# Reading a nanobody interface, swap by swap

The target is an IrrE N-terminal-like domain-containing protein from Microbacteriaceae.

Target sequence: MGTYDPYEHAAQLGINVVHRPIRTANGFWYPDHNLIVIRSGMRAVHDRSALAHEIGHAVLGHRDDRPKHETQADRYAALHLIDDDDVARVCAWTQDSAKIAAELGVSGKLWRVWANVRRQQGGDLDQGVA

Starting nanobody, numbered sequentially along the chain: QVQLVESGGGLVQAEGSLRLSCLVSGDVNGPYPEGWYRQAPGKQREFVARIGVGGSIKYADSVRGRFTISKDNSKKTLYLQMGSLQPEDTAVYYCRLVYVIIYWGQGTQVTVSS

The two are predicted to dock like this:
Amino acid sequence: MGTYDPYEHAAQLGINVVHRPIRTANGFWYPDHNLIVIRSGMRAVHDRSALAHEIGHAVLGHRDDRPKHETQADRYAALHLIDDDDVARVCAWTQDSAKIAAELGVSGKLWRVWANVRRQQGGDLDQGVA
Amino acid sequence: QVQLVESGGGLVQAEGSLRLSCLVSGDVNGPYPEGWYRQAPGKQREFVARIGVGGSIKYADSVRGRFTISKDNSKKTLYLQMGSLQPEDTAVYYCRLVYVIIYWGQGTQVTVSS
Repeated sequence: MGTYDPYEHAAQLGINVVHRPIRTANGFWYPDHNLIVIRSGMRAVHDRSALAHEIGHAVLGHRDDRPKHETQADRYAALHLIDDDDVARVCAWTQDSAKIAAELGVSGKLWRVWANVRRQQGGDLDQGVA
Repeated sequence: QVQLVESGGGLVQAEGSLRLSCLVSGDVNGPYPEGWYRQAPGKQREFVARIGVGGSIKYADSVRGRFTISKDNSKKTLYLQMGSLQPEDTAVYYCRLVYVIIYWGQGTQVTVSS
């Protein structure tokens, strides 16, 4: 079961999380202030997806949002928010990407990121790993 | 950069015990999701146990009550205490860590004789 709570994770890391009415992104990581800012007013699925993404920046030591860092943060978020067991359960009854993302409680973007990472690691599945 | 090294496997009689260790090296700071998987001859690799970021623990039904997963963050080491071992537990045991990709160790052999 996917029980990752990014708010609990941020607290364990000692990272401050605030919500503000920002317009240019869903979140920002400010390393010099040990602070994550999340866009206020988002639906819960987008809020947790954004927070997990910013935690990825923090954990990986990113100090900018160059494309490589954004890709890594997305992969981090997807792999933490999405559990293989939940995917197996949901995919047993639907192949609709929108329904899958909704049932997993993540953004459509992060569902696609997860799928791509797992496809690229398909060699690991050929070695008997889920 | 991230490497996982398993140890503690070996040959043990049925009903015996073993403790597996997985040393995480590299520049990673926890907490991160970590777990154990195993692959028996002729079978697909299967889930055994994991610890999530928040400390939540999950076991496969086949090992619940017999195996205990734990970790020591100061030593960057994940453990699997295996008790009441049966021949069906014979497998190569792999450590798994989730970061920006999924990392695997090279595996350690556990063989349980009847």

All structures and all effects on binding here are computed, not measured.

## CDR2 and CDR3 against the target's helices

The first candidate carries the swaps R50Q and I102R, and relative to the starting design, it is predicted to strongly disfavor complex formation. Originally, binder R50 in CDR2 forms salt bridges with target D83 and D85, while I102 in CDR3 rests against target L79 and R118 and makes a backbone hydrogen bond to Q121. The candidate cannot be placed reliably, so lost charge pairing and repulsion from target R118 are only possible causes. The starting design remains the reference, meaning the best design so far, on which each candidate is built.

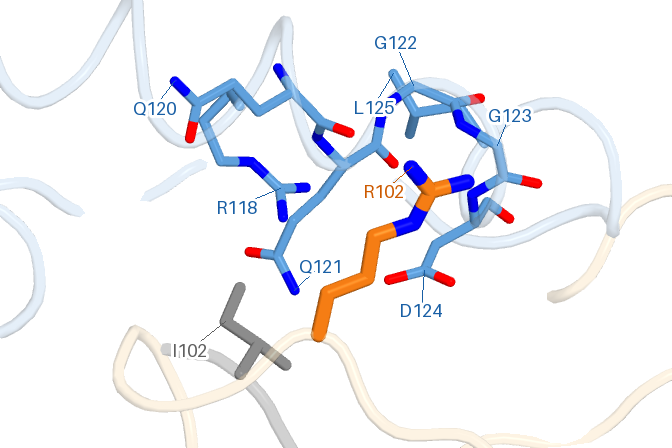
I102R overlaid on the earlier pose, with the old side chain gray, the new one orange and target residues, including R118 and Q121, blue. In every panel, a dashed line is a polar contact in that particular model; the discussion ignores those that don't recur across predictions.

Once G30K, Y99R and I102L are in the sequence, predicted affinity is far lower. In the reference, binder G30 only grazes target L13, but Y99 lies against target V59, L60 and Y76. Arginine may suit that hydrophobic patch poorly, though three swaps and no dependable structure leave the cause open. None is kept.

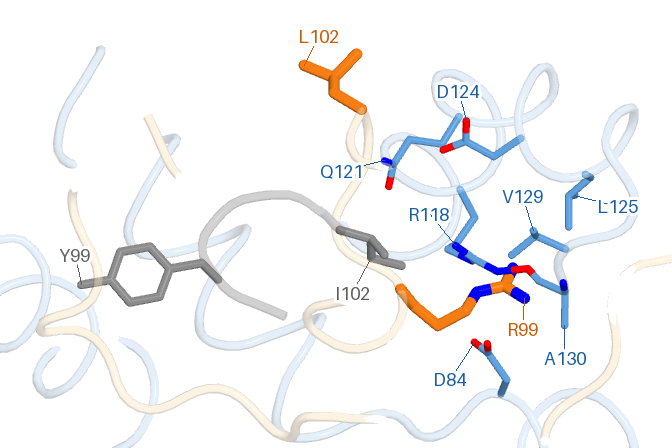
Y99R and I102L overlaid on the earlier pose, with target D84, R118 and Q121.

Combining P31S, G54R and Y99F produces modelled binding roughly equivalent to the reference's. Binder F99 keeps the hydrophobic contacts without tyrosine's hydrogen bond to the target V59 backbone. R54 settles against target E8 and Q12, while S31 loses proline's faint contacts. The hydrogen bond may be dispensable, or gains and losses may cancel. The reference stands.

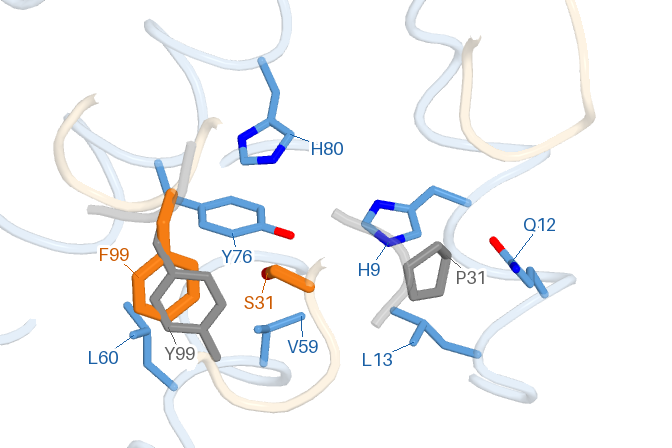
Y99F and P31S with target H9, L13, V59, L60 and Y76.

R50I with V53I leaves the nanobody a much weaker predicted binder, and both are dropped. Isoleucine cannot reproduce binder R50's salt bridges, and at position 53 it adds bulk where valine meets target Y4 and H9. Either could matter, but no trustworthy complex emerges to tell them apart.

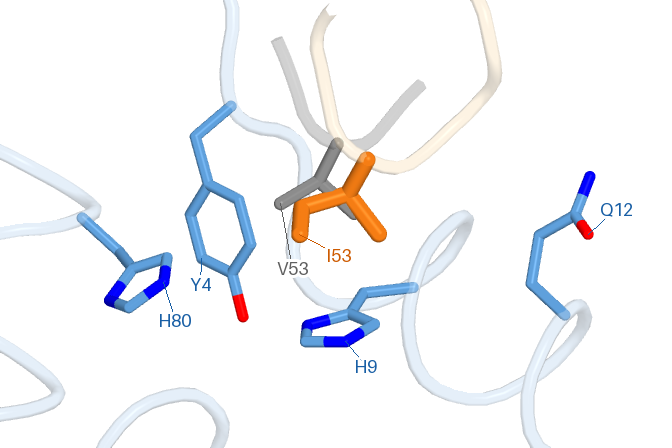
V53I beside target Y4, H9, Q12 and H80.

Following V53P and S56R, the target is expected to be bound better than by the reference. Binder P53 preserves the contacts with target Y4 and H9. Where S56 only brushed target T3, R56 lies against it and forms salt bridges with D5 and E8. Pairing with this acidic patch is a plausible benefit, though proline may also stiffen the loop. Both swaps enter the reference.

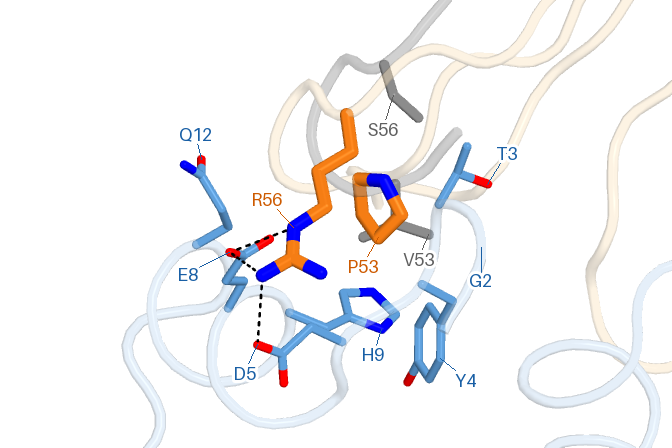
V53P and S56R with target T3, Y4, D5, E8 and H9.

## Around target H80 and the nearby aspartates

From what the model says, P33I with P53R likely diminishes binding sharply. The reference's P33 touches target H80, and its P53 touches target Y4 and H9. Larger side chains may not fit these spots, although the candidate's placement is too uncertain to show a clash. Neither swap is retained.

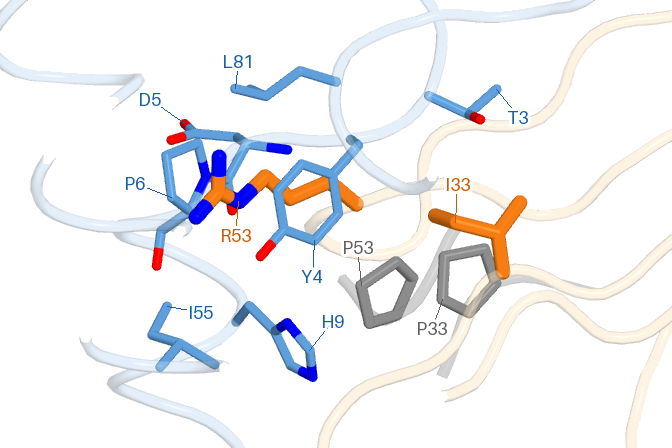
P53R and P33I overlaid on the earlier pose, with target Y4, D5, H9 and L81.

Relative to the reference, K58V seems to disfavor complex formation in the model. Binder K58 pairs with target D85 and D86, whereas valine only leans on target T3. Because this swap comes alone, it suggests that a small nonpolar contact cannot replace a positive charge facing those aspartates. Lysine stays.

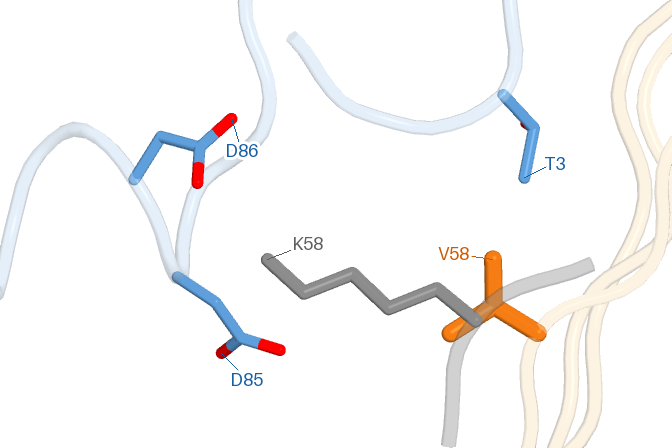
K58V with target T3, D85 and D86.

Once P33S is in the sequence, computed affinity is much higher. Proline simply rests against target H80, while serine makes a backbone hydrogen bond to it. Nearby, binder P31 shifts its packing from target Q12 to H9, L13 and V59. Replacing proline frees a backbone NH and relaxes the chain, which may let CDR1 seat better. This candidate becomes the reference.

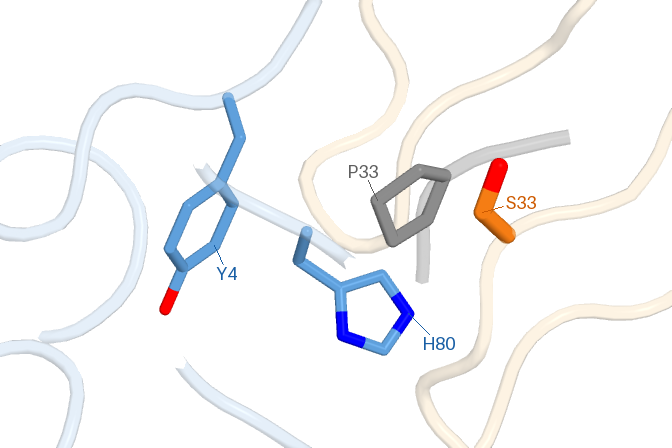
P33S beside target Y4 and H80.

R56S with I101S produces looser predicted binding than the reference. Returning binder position 56 to serine removes the salt bridges to target D5 and E8, and S101 only skims target Q121, against which isoleucine had packed. Both losses could contribute, and neither swap is carried forward.

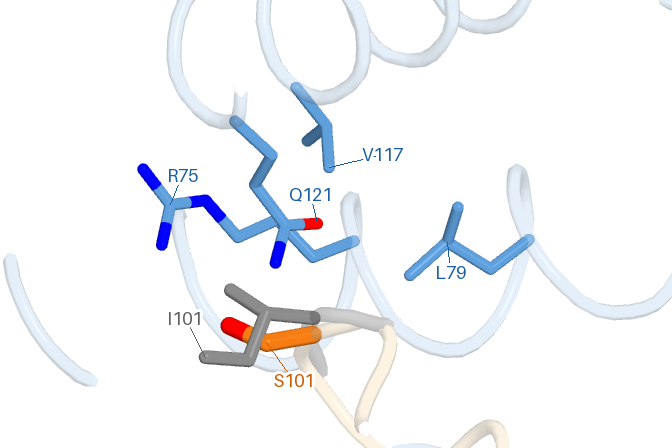
I101S with target R75, L79 and Q121.

## The target's N-terminal segment

P53Q with K58T leaves a far weaker binder in the prediction, and the reference holds. Binder P53 now nestles among target Y4, H9 and H80, and K58 pairs with target D85. The candidate has no reliable bound structure, but glutamine may fit poorly among those rings, and threonine, like valine earlier, lacks the positive charge.

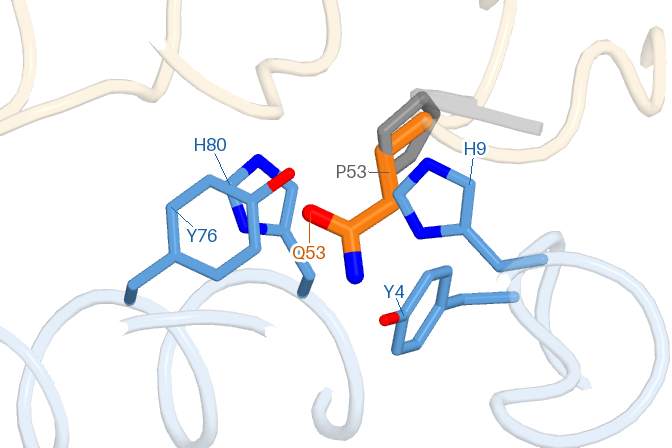
P53Q overlaid on the earlier pose, with target Y4, H9, Y76 and H80.

Following P31E and G52N, the target is predicted to be bound better than by the reference. Binder E31 hydrogen-bonds to target H9 while keeping proline's contacts with L13, V59 and Y76. N52 hydrogen-bonds to target T3, which glycine hardly reached, and meets Y4. Binder K58 also gains a salt bridge to target D83. The added polar contacts plausibly explain the gain, and the swaps go forward together.

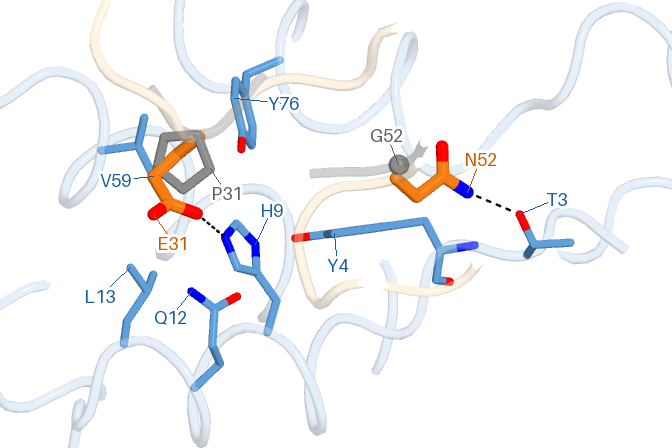
P31E and G52N with target T3, Y4, H9, L13 and V59.

## CDR3 and the target's C-terminal half

According to the model, I102H likely diminishes binding greatly. Binder I102 contacts target L79, R118 and Q121, whereas H102 hydrogen-bonds to target Q120, with the nanobody docked differently. A polar ring seems a poor substitute for the branched hydrophobic side chain here, so isoleucine stays.

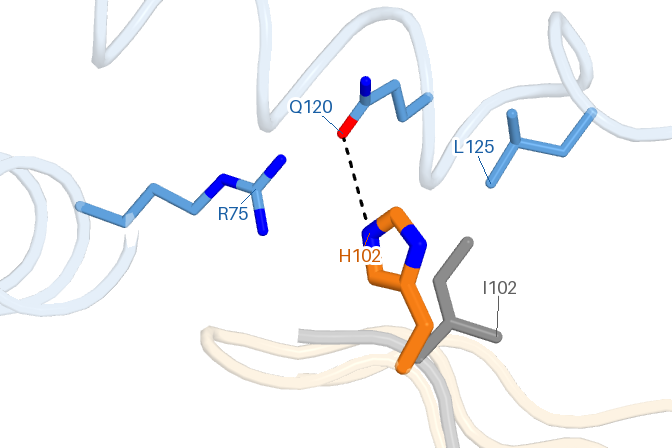
I102H with target R75, Q120 and L125, the old binder overlaid on the new pose.

Relative to the reference, R56I, Y99F and I102L together are predicted to strongly disfavor complex formation. Binder I56 touches target T3 but forfeits the salt bridge to E8. L102 keeps target R118 and Q121 but loses L79, and F99 packs as tyrosine did. The lost charge is a reasonable suspect, though it is not tested alone. All three are discarded.

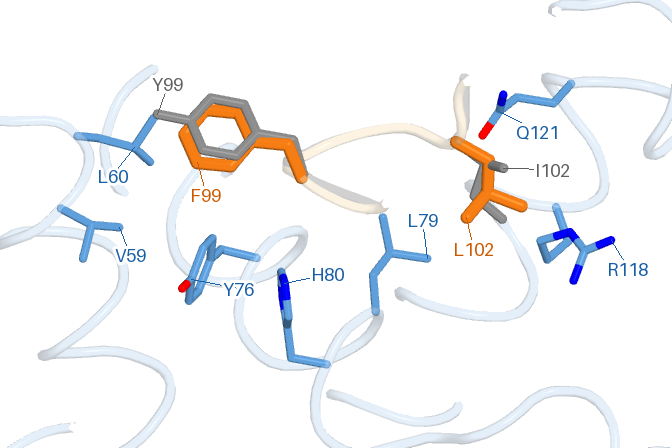
Y99F and I102L with target L60, Y76, L79, R118 and Q121.

With V98T in the sequence, expected affinity is essentially unchanged. Threonine resembles valine in shape, and both lie against target L79 and H80 with a backbone hydrogen bond to H80. The hydroxyl apparently adds little, and the reference keeps valine.

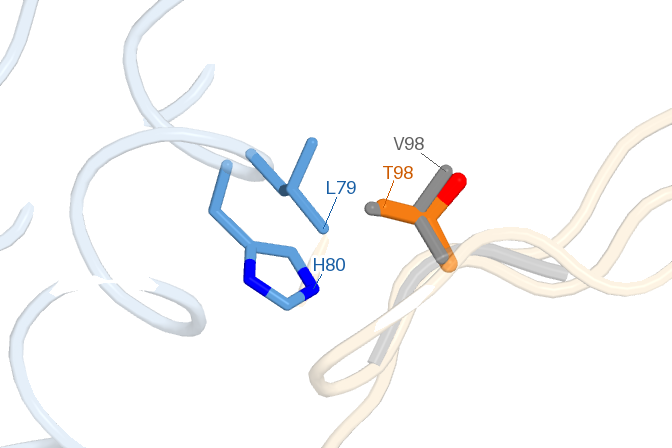
V98T beside target L79 and H80.

## Across the binding loops

E34A, G54I and V98T together produce tighter modelled binding than the reference. Binder I54 keeps glycine's backbone hydrogen bond to target Q12 and adds packing against Y4, E8, H9 and Q12. T98 retains its hydrogen bond to target H80, and binder position 34 has no stable contact before or after. The new packing is the most visible explanation, but an indirect effect of E34A cannot be excluded. All three join the reference.

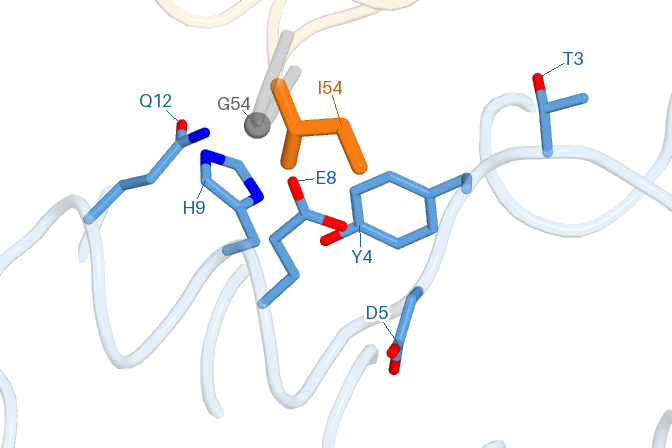
G54I with target Y4, E8, H9 and Q12.

R56Y with I101P leaves the nanobody a much weaker predicted binder. Tyrosine cannot replace binder R56's salt bridge to target E8, and proline may distort CDR3 where I101 meets target Q121. With no credible placement for the candidate, both ideas remain inferences, and the swaps are dropped.

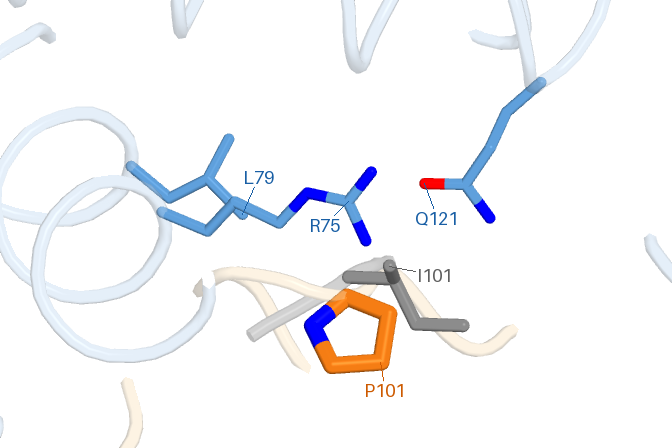
I101P overlaid on the earlier pose, with target R75, L79 and Q121.

## The whole interface

The best design overall carries P31E, P33S, E34A, G52N, V53P, G54I, S56R and V98T. It is predicted to bind far better than the start, with a confidently modelled interface.

Final sequence: QVQLVESGGGLVQAEGSLRLSCLVSGDVNGEYSAGWYRQAPGKQREFVARINPIGRIKYADSVRGRFTISKDNSKKTLYLQMGSLQPEDTAVYYCRLTYVIIYWGQGTQVTVSS

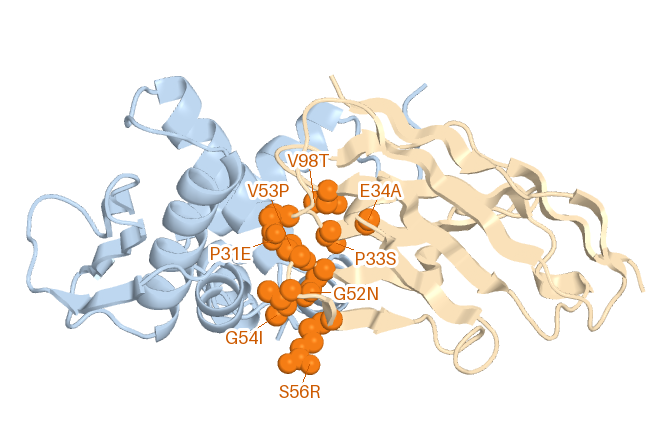
The final complex, with the target pale blue, the binder pale orange and side chains that differ from the start as orange spheres.

The predictions favor positive side chains facing the target's acidic patches: binder R56 at target E8, and binder K58 at target D83 and D85. Along the target's N-terminal segment, they favor compact P53 and hydrophobic I54 on the binder, with E31 and N52 as hydrogen-bonding partners, though each arrived with other swaps. The clearest single gain is serine at binder position 33, with its backbone hydrogen bond to target H80.

In CDR3, they favor an aromatic ring at position 99 against target V59, L60 and Y76, and isoleucine at 102 beside target R118 and Q121. Binder position 98 accepts valine or threonine.

The binder swaps most clearly worth avoiding are K58V and I102H. Evidence from combined swaps also argues against replacing R50, R56 or I101, placing arginine at 99 or 102, or crowding positions 33 and 53 with larger side chains.